# Reading a Nanobody Interface on Glutaredoxin: Worked Variants

Target, glutaredoxin from Actinomycetota: MHKVTVYTRSGCGLCVTAEQDVERICGELGVEWEVVDVDTDPELRAEYGDRVPVIAIDGKEHGYWRVEEERFRAALV

Starting nanobody, with residues numbered sequentially along each chain: QVQLVESGGGLVQAEGSLRLSCLVSGDIFSKASLGWYRQAPGKQREFVARIGAYGIISYADSVRGRFTISKDNSKKTLYLQMGSLQPEDTAVYYCRLNYRGDYWGQGTQVTVSS

The two are predicted to dock like this:
Amino acid sequence: MHKVTVYTRSGCGLCVTAEQDVERICGELGVEWEVVDVDTDPELRAEYGDRVPVIAIDGKEHGYWRVEEERFRAALV
Amino acid sequence: QVQLVESGGGLVQAEGSLRLSCLVSGDIFSKASLGWYRQAPGKQREFVARIGAYGIISYADSVRGRFTISKDNSKKTLYLQMGSLQPEDTAVYYCRLNYRGDYWGQGTQVTVSS
């Protein structure tokens, strides 16, 4: 079973939309997900901070800024 | 500072019921994704149920139809109503809060005897 991580930070409007999309889609598919604030870890801030939201599947970057629903669902089958 | 305290575990006969509670301190309860996980001896921790930050409820296939997750924002308490319990449900149950990071409770033991 896959696991989705959304890398985010406070004050990020695109992050809210991506989180809502991930929650909805993963909830429908029975896929585990989590939200991680990049500002809690200097390495995450360096890797993702300028590009949030970043969506990863099983630890590998899948996309950023928004969830492209068809491509996202296809990766979780 | 966020703290999670589980309660309601114990010993129960097969086909019995228990209700777990998780009391959360701090202001982020209503904004968080809240869930239950469990770990049986010698196994990895596994997902049981979750209420996402935006209200979507999800269950593991193994508990769907038998367990019900709910929460009370005014009491800052997450619940798991467990019905039709079987010996394979025996585990330590952990409350999880995810809001820009993870917070875990200490766990509560649930033991289902046949």
């Amino acid at each position: 079973m896959h696991k989705v991580t959304v890398y985010t930070r406070s004050g990020c409007g695109l992050c809210v939309t991506a989180e809502q999309d991930v929650e909805r889609i993963c909830g429908e598919l029975g896929v585990e997900w989590e939200v991680v604030d990049v500002d809690t870890d200097p390495e995450l801030r360096a890797e993702y901070g300028d590009r949030v939201p970043v969506i990863a599947i099983d630890g590998k970057e899948h996309g950023y800024w928004r969830v492209e629903e068809e491509r996202f669902r296809a990766a979780l089958v | 500072q966020v703290q999670l305290v589980e309660s309601g575990g114990g010993l129960v006969q097969a086909e019995g019921s228990l209700r777990l509670s998780c009391l959360v301190s701090g202001d982020i309860f209503s904004k968080a994704s809240l869930g239950w996980y469990r770990q049986a001896p010698g196994k990895q921790r596994e997902f049981v149920a979750r209420i996402g930050a935006y209200g979507i409820i999800s269950y593991a296939d193994s508990v769907r139809g038998r367990f019900t997750i709910s929460k009370d924002n005014s009491k800052k308490t997450l619940y798991l109503q467990m019905g039709s319990l079987q010996p394979e449900d025996t585990a330590v149950y952990y409350c999880r809060l995810n809001y820009r990071g993870d917070y875990w409770g200490q766990g509560t033991q649930v033991t289902v005897s046949s």

Every structure here, and every gain, loss or tie in binding, is a computed estimate, not a laboratory measurement.

## 1. N98R

Q: The starting design is the current lead. Is binding to the target enhanced by the N98R variant?

A: No, it is predicted to be strongly diminished, so the lead stays as it is. Asn98 sits in CDR3, where its side chain hydrogen-bonds to the backbone of the target's Val35 and rests against the target's Glu34, both on a strand. With Arg98 the model finds no placement it can trust, so no new contacts can be read. Arginine's positive charge should not offend Glu34, so the likelier problem is size: the side chain is much longer than the one it replaces.

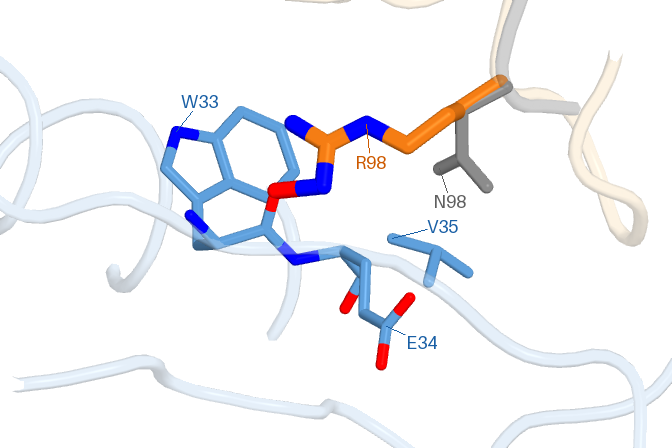
Close-up of N98R, with the old side chain in gray, the new one in orange and the target's Trp33, Glu34 and Val35 in blue. Here and below, any dashes link polar atoms that lie close in one sampled model; some don't hold up in repeat predictions, and the text doesn't count them.

## 2. Y54R + N98R

Q: Here N98R returns with a second change, Y54R in CDR2. Should I worry that the pair wrecks binding?

A: Yes, binding is predicted to worsen greatly, and the current lead is kept. Tyr54 lies against a target helix, touching Val16, Glu19, Gln20 and Glu23. It also hydrogen-bonds to Glu19, and its backbone hydrogen-bonds to Glu23. With both arginines in place, no dependable pose emerges. N98R gives a similar result alone, so this pair cannot show how much harm, if any, comes from replacing the tyrosine.

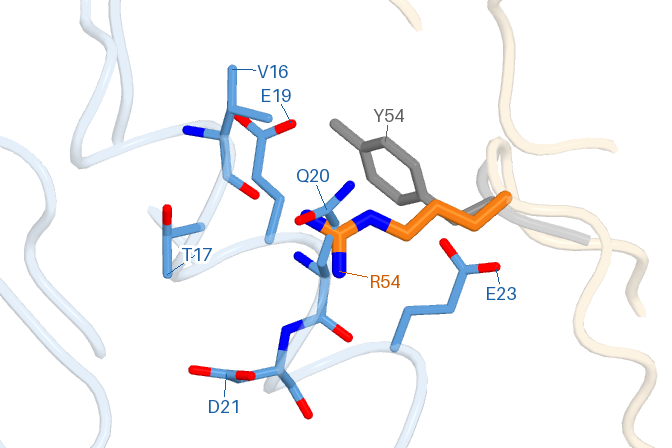
Close-up of Y54R, laid onto the earlier design's pose, with the target's Val16, Thr17, Glu19, Gln20, Asp21 and Glu23.

## 3. R50M

Q: I need a binder at least as good as the current lead. Does the R50M variant clear that bar?

A: Yes, and it is predicted to surpass it by a wide margin, so it becomes the current lead. Arg50, in CDR2, lies against the target's Trp33. Met50 keeps that contact and adds one with Glu32. Nearby, the binder's Phe47 now meets Glu32, while Ser58 touches Trp33 and its side chain hydrogen-bonds to the backbone of Val31. Two contacts are lost: Tyr54 with Glu19, and Asn98 with Glu34. A plausible reason for the gain is that methionine's flexible, uncharged chain suits the broad aromatic face of Trp33 better than a charged one.

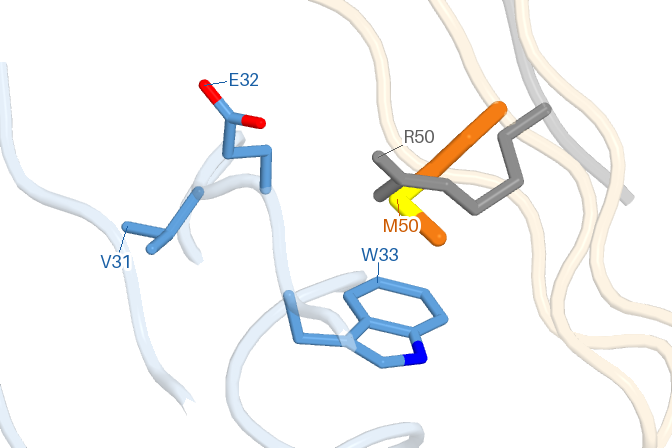
Close-up of R50M, with the target's Val31, Glu32 and Trp33.

## 4. R100F

Q: Is binding to the target enhanced by the R100F variant?

A: No, it is predicted to be diminished, and the R50M design remains the current lead. Arg100, in CDR3, hydrogen-bonds to the target's Ser10, which lies in a loop. Phe100 gives that up and instead lies against Thr8, Val35 and Asp37, while the binder's Tyr54 regains contact with Glu19. The variant therefore touches more residues yet scores as the weaker binder. One inference is that a greasy ring is a poor trade for a charged, hydrogen-bonding side chain beside an acidic residue such as Asp37.

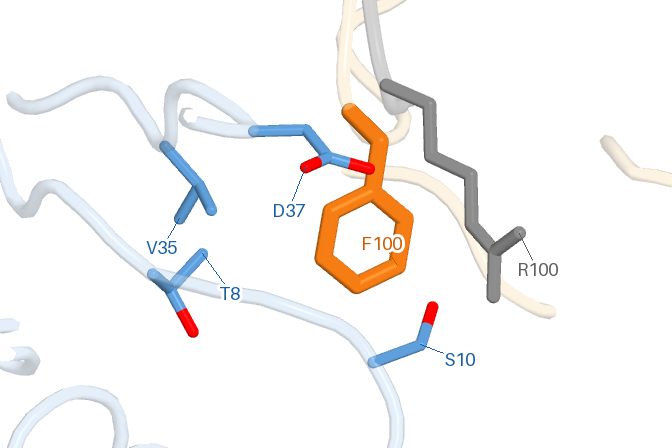
Close-up of R100F, with the target's Thr8, Ser10, Val35 and Asp37.

## 5. N98R

Q: The current lead now carries Met50, so N98R can be asked again in a new setting. Is there reason to fear it harms binding?

A: Yes, the prediction is again a large loss, and the lead does not change. In this design Asn98 keeps its side-chain hydrogen bond to the backbone of Val35 but no longer rests against Glu34. Arg98 once more leaves the model without a reliable pose. Met50 does not rescue the change, which fits the idea that the longer side chain is hard to accommodate here.

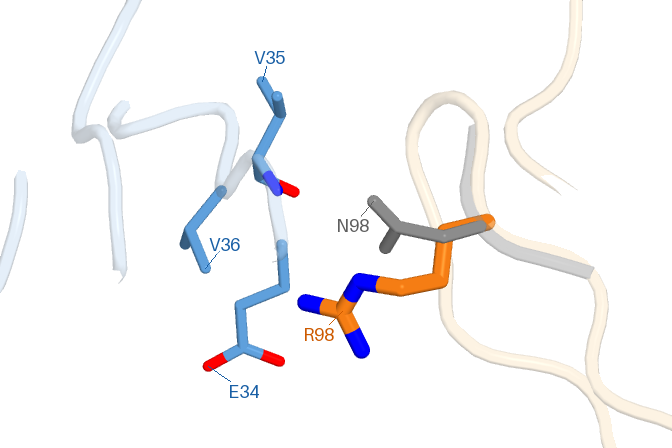
Close-up of N98R, laid onto the earlier design's pose, with the target's Glu34, Val35 and Val36.

## 6. R100E

Q: A design must at least equal the current lead. Does the R100E variant do so?

A: No, it is expected to fall far short, and the lead is retained. The change reverses the charge at position 100. Arg100's hydrogen bond to Ser10 disappears, Glu100 finds no lasting partner on the target, and the whole pose shifts. Met50 loses Glu32, and Ser58 loses its hydrogen bond to the backbone of Val31. Charge offers a simple reading: a negative side chain near the target's Asp37 should be repelled.

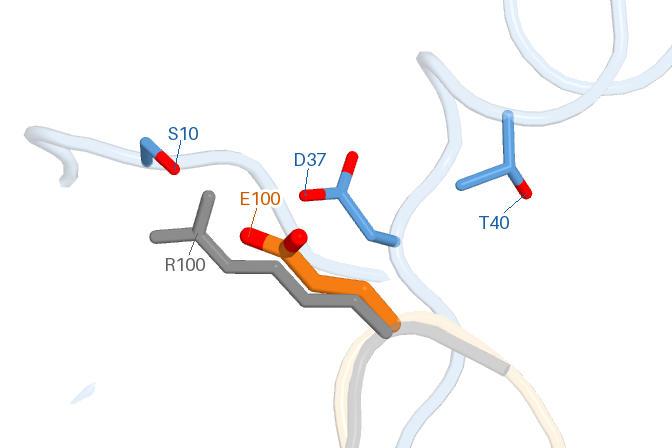
Close-up of R100E, with the target's Ser10, Asp37 and Thr40.

## 7. I56Y

Q: Does the I56Y variant enhance binding to the target?

A: Yes, it is predicted to bind better, and it becomes the current lead. Residue 56 is in CDR2, close to the target's helix. Both Ile56 and Tyr56 make a backbone hydrogen bond to Glu23 and lie against Glu23 and Arg24, so the position's own contacts look the same before and after. The one listed gain is next door, where Tyr54 again touches Glu19. That is thin evidence, and the contacts do not really explain the improvement.

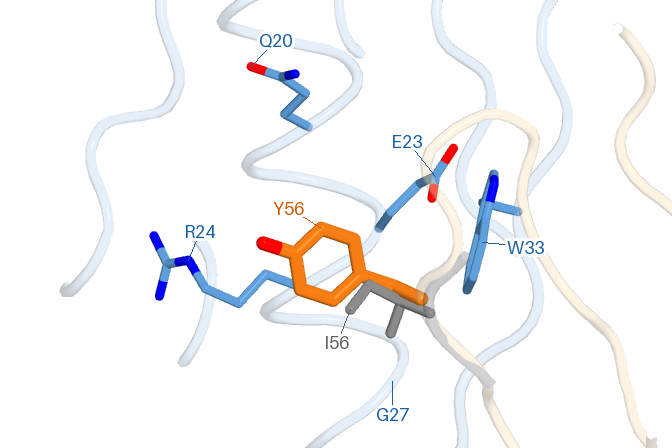
Close-up of I56Y, with the target's Gln20, Glu23, Arg24, Gly27 and Trp33.

## 8. G52L + Y59M

Q: Both of these changes, G52L and Y59M, fall in CDR2 at residues with only slight target contact. Could they still spoil binding?

A: Yes, a large loss is predicted, and the I56Y design stays in the lead. Gly52 only grazes Glu23 and Trp33, and Tyr59 only grazes Gly30. Once both are replaced, the model commits to no pose. Glycine has no side chain, so leucine adds bulk close to the target, which may be the trouble. Since the changes came together, though, the loss cannot be assigned to either.

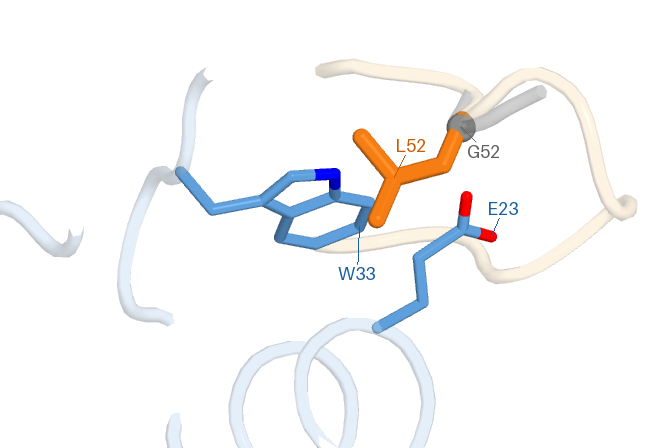
Close-up of G52L, laid onto the earlier design's pose, with the target's Glu23 and Trp33.

## 9. S33N + Y56S

Q: The next variant joins S33N in CDR1 to Y56S in CDR2. Is it at least as good as the current lead?

A: Yes, and it is predicted to be better, so it takes over as the current lead. Ser33 has only a faint contact with Trp33, whereas Asn33 hydrogen-bonds to it. At position 56, serine keeps the backbone hydrogen bond to Glu23 and the contact with that residue but gives up Arg24. Elsewhere, Gly55 gains a backbone hydrogen bond to Glu23 and Asn98 regains Glu34, while Tyr54 loses Glu19. Asparagine's polar amide, which reaches further than serine's hydroxyl, may help, but the two changes are not separated.

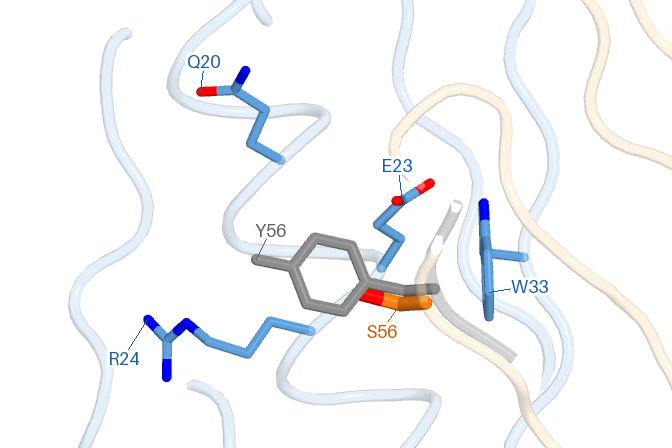
Close-up of Y56S, with the target's Gln20, Glu23, Arg24 and Trp33.

## 10. G55K + R96H

Q: Is binding to the target enhanced by combining G55K in CDR2 with R96H in CDR3?

A: No, it is predicted to be diminished, and the lead from the previous variant stands. Gly55 makes a backbone hydrogen bond to Glu23, but Lys55 only brushes that residue. Arg96 forms a salt bridge with Glu34, despite having the target's like-charged Lys3 close by, and His96 holds no stable contact. The hydrogen bonds from Asn33 to Trp33 and from the backbone of Ser56 to Glu23 also go. Losing the salt bridge is a reasonable suspect, since histidine is shorter and often uncharged, but the pair leaves the blame shared.

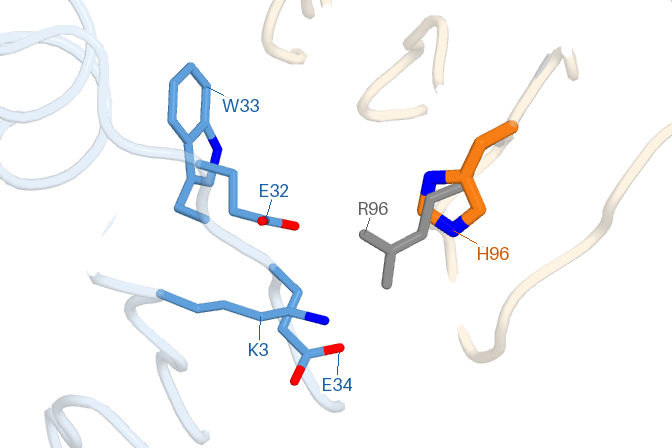
Close-up of R96H, with the target's Lys3, Glu32, Trp33 and Glu34.

## 11. R100I + D102P

Q: Should I be concerned that R100I and D102P, both in CDR3, damage binding together?

A: Yes, the model expects much weaker binding, and the lead is unchanged. In the current lead Arg100 does more than before: it hydrogen-bonds to Ser10 and both touches and salt-bridges Asp37. Asp102 sits near the target's Glu34, a like charge and so no obvious asset. The double variant gives no trustworthy pose. Isoleucine cannot form the salt bridge, which may matter, but proline can also restrict a loop's backbone, so the cause stays open.

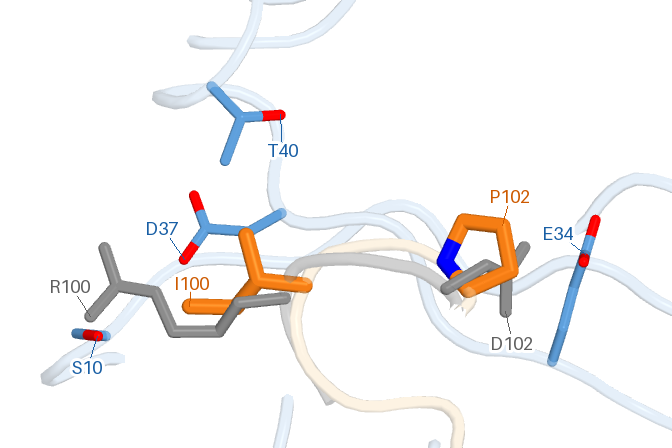
Close-up of R100I and D102P, laid onto the earlier design's pose, with the target's Ser10, Glu34, Asp37 and Thr40.

## 12. Y54L + S58E

Q: Can the variant with Y54L and S58E, both in CDR2, hold the standard set by the current lead?

A: No, it is predicted to fall well below it, and the lead is kept. Tyr54 touches Val16, Gln20 and Glu23 on the helix and makes a backbone hydrogen bond to Glu23. Ser58 touches Trp33, and its side chain hydrogen-bonds to the backbone of Val31. With both replaced, the binder has no convincing placement. Leucine lacks tyrosine's aromatic ring and hydroxyl, and glutamate brings a negative charge to a target surface already rich in acids. Either could hurt, and this variant cannot say which does.

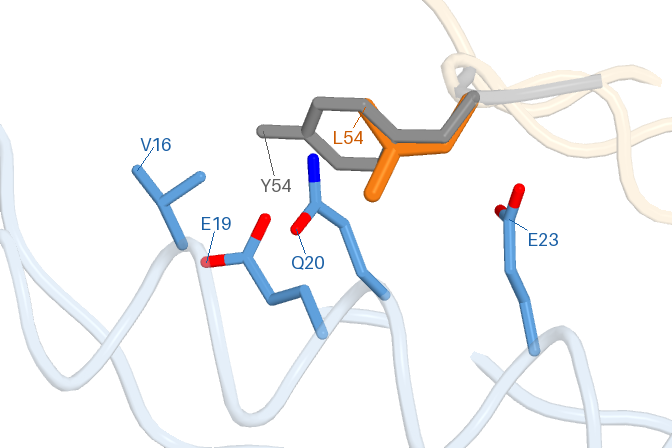
Close-up of Y54L, laid onto the earlier design's pose, with the target's Val16, Glu19, Gln20 and Glu23.

## 13. R100N

Q: Is binding improved by the R100N variant, which keeps position 100 polar but removes its charge?

A: No, it is predicted to be greatly diminished, and the lead holds. Arg100's hydrogen bond to Ser10 and its salt bridge with Asp37 both vanish, leaving Asn100 with only light contact to Asp37 and Thr40. Asn33 also loses its hydrogen bond to Trp33. Polarity alone seems not to be enough: asparagine is shorter than arginine and has no positive charge to offer Asp37.

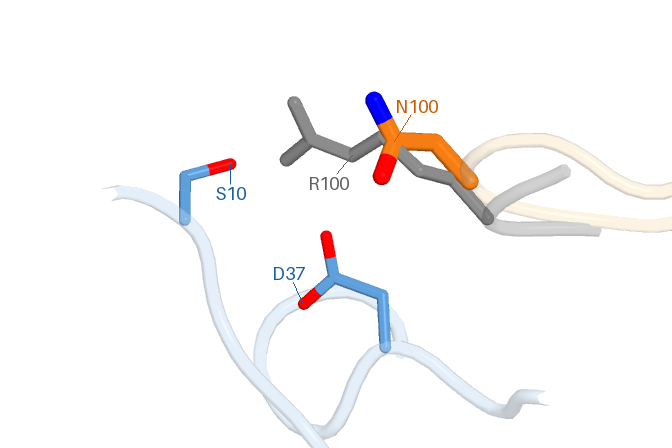
Close-up of R100N, with the target's Ser10 and Asp37.

## 14. G55L

Q: Might G55L, a single change in CDR2, weaken binding?

A: No, it seems to leave binding about where it was, by prediction. With no gain to justify a switch, the current lead keeps Gly55. Both Gly55 and Leu55 make the backbone hydrogen bond to Glu23. That bond does not depend on the side chain, so its survival fits the neutral result, and leucine's extra bulk appears to be tolerated here.

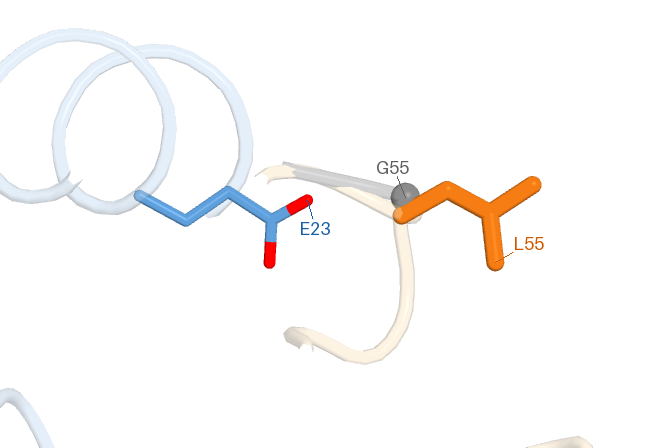
Close-up of G55L, with the target's Glu23.

## 15. G52R + S56R

Q: Two arginines enter CDR2 through G52R and S56R. Does this variant match the current lead?

A: No, it is predicted to fall far short, and the lead remains. Gly52 has slight contact with Glu23 and Trp33, while Ser56 touches Glu23 and makes a backbone hydrogen bond to it. The double variant yields no pose worth interpreting. Positive charges might be expected to welcome Glu23, so bulk is the more plausible objection, though the pair does not reveal which arginine is at fault.

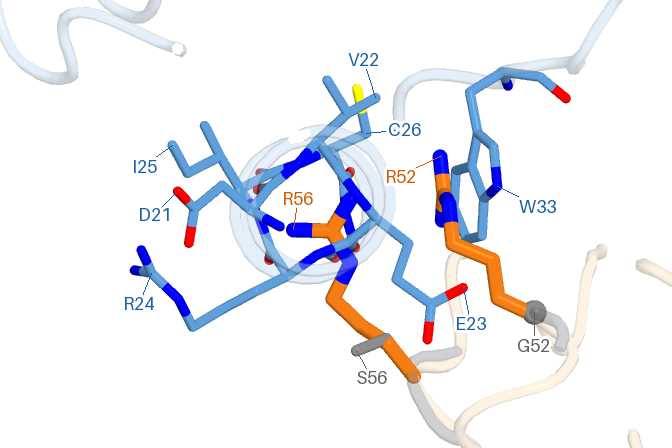
Close-up of S56R and G52R, laid onto the earlier design's pose, with the target's Asp21, Val22, Glu23, Arg24, Ile25, Cys26, Gly27 and Trp33.

## 16. M50V

Q: Is binding to the target enhanced by the M50V variant?

A: No, it is predicted to be diminished, and Met50 stays in the lead. Met50 touches both Glu32 and Trp33, but Val50 keeps only Trp33. Ser58 gains contact with Gly30, while Asn33 loses its hydrogen bond to Trp33 and Tyr54 loses Val16. Valine is nonpolar like methionine but shorter, so reduced reach is a sensible reading.

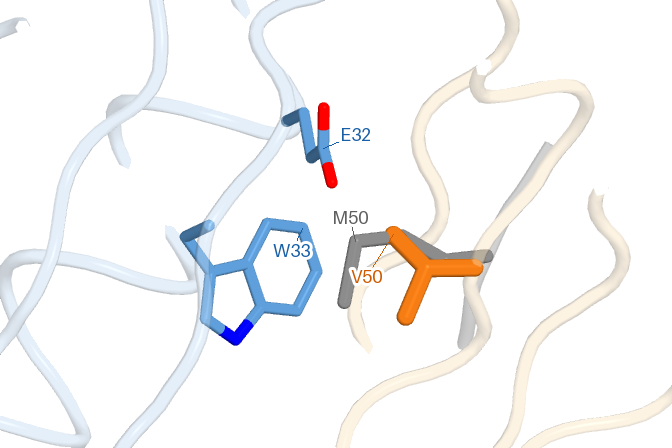
Close-up of M50V, with the target's Glu32 and Trp33.

## 17. Y54N

Q: Y54N changes position 54 on its own. Is it a threat to binding?

A: Yes, the predicted loss is large, and the lead is untouched. Tyr54's contacts with Val16, Gln20 and Glu23, along with its backbone hydrogen bond to Glu23, are replaced by no dependable pose at all. With no second change to share the blame, the loss follows from this substitution. Asparagine is small and has no aromatic ring, so it probably cannot cover the same stretch of helix.

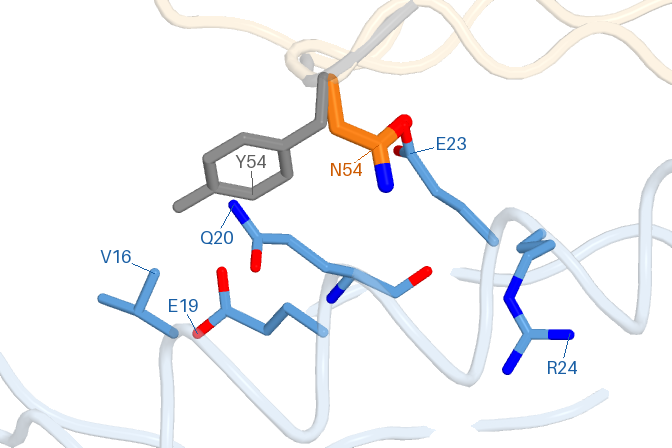
Close-up of Y54N, laid onto the earlier design's pose, with the target's Val16, Glu19, Gln20, Glu23 and Arg24.

## 18. N98Q

Q: N98Q keeps the amide and lengthens the side chain slightly. Is the result at least level with the current lead?

A: No, it is predicted to fall short, and Asn98 is kept. Gln98 still touches Glu34, and its side chain still hydrogen-bonds to the backbone of Val35. The differences lie elsewhere: Asn33 loses its hydrogen bond to Trp33, and Asp102 is no longer close to Glu34. The added length may disturb the surrounding fit, but the contacts at position 98 do not themselves account for the loss.

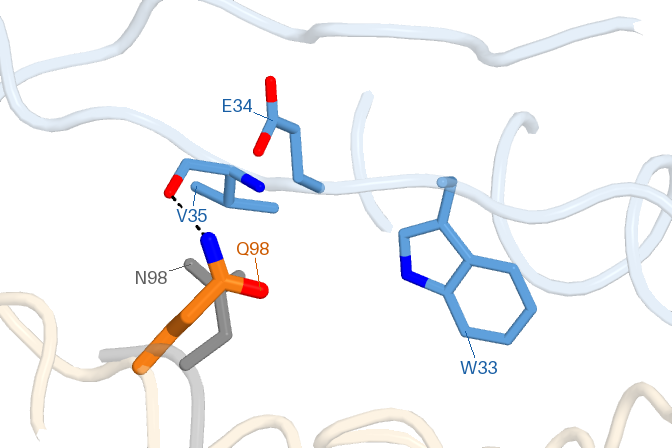
Close-up of N98Q, with the target's Trp33, Glu34 and Val35.

## 19. G52S + Y59Q

Q: Is binding to the target enhanced when G52S and Y59Q are made together in CDR2?

A: No, it is predicted to be far weaker, and the lead is not replaced. Gly52 and Tyr59 make only marginal contacts, with Glu23 and Trp33 and with Gly30 respectively, yet the model reaches no firm pose without them. Serine is small, so bulk is a less comfortable explanation here. The contacts do not settle the matter, nor which change is responsible.

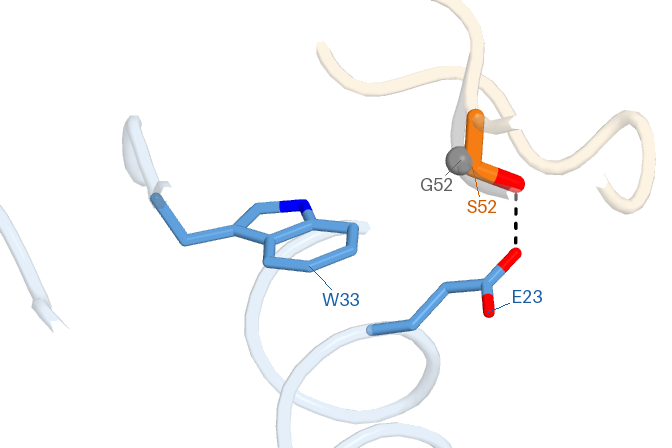
Close-up of G52S, with the target's Glu23 and Trp33.

## The overall best design

The best design is the S33N + Y56S variant, built on R50M and I56Y. Relative to the start it carries Asn33, Met50 and Ser56, and it is predicted to bind far better.

Final nanobody: QVQLVESGGGLVQAEGSLRLSCLVSGDIFSKANLGWYRQAPGKQREFVAMIGAYGSISYADSVRGRFTISKDNSKKTLYLQMGSLQPEDTAVYYCRLNYRGDYWGQGTQVTVSS

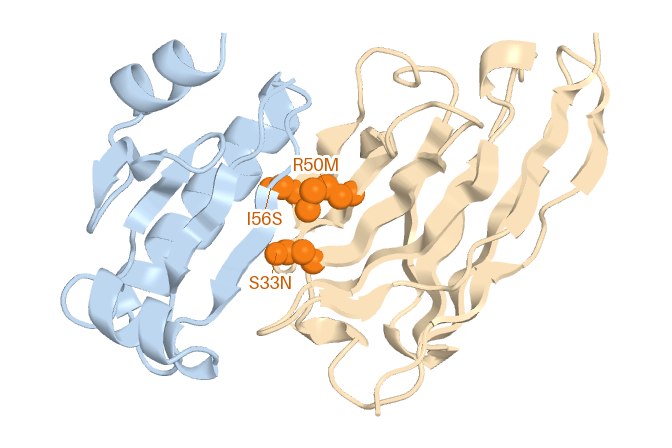
The whole final complex, with the target in pale blue, the binder in pale orange and the side chains that differ from the start as orange spheres.

## What this target wants from a binder

The predictions favor a binder that lies along the helix bearing Val16, Gln20 and Glu23 and along the strand running from Trp33 to Asp37.

Against the helix, they favor Tyr54: asparagine alone is very costly there, while arginine and leucine failed only alongside other changes. Backbone hydrogen bonds to Glu23 recur through this part of CDR2. Position 55 accepts glycine or leucine equally, and lysine was tried only together with R96H. At position 56, tyrosine improves on isoleucine, but serine arrived with S33N, so its own merit is unproven. Keeping Gly52 looks prudent, since every variant that replaced it lost heavily, though always with a partner change.

Against Trp33, they favor a long, uncharged, flexible side chain at position 50, with methionine ahead of both arginine and valine. Asn33 adds a hydrogen bond there, though its separate value is untested.

In CDR3, position 100 calls for arginine, whose length and positive charge suit Ser10 and Asp37. Phenylalanine, asparagine and especially glutamate are best avoided, and isoleucine failed in company with D102P. Position 98 wants asparagine itself, because even glutamine costs binding and arginine costs far more. Arg96, salt-bridged to Glu34, is worth keeping, with the caution that its replacement was never tested alone.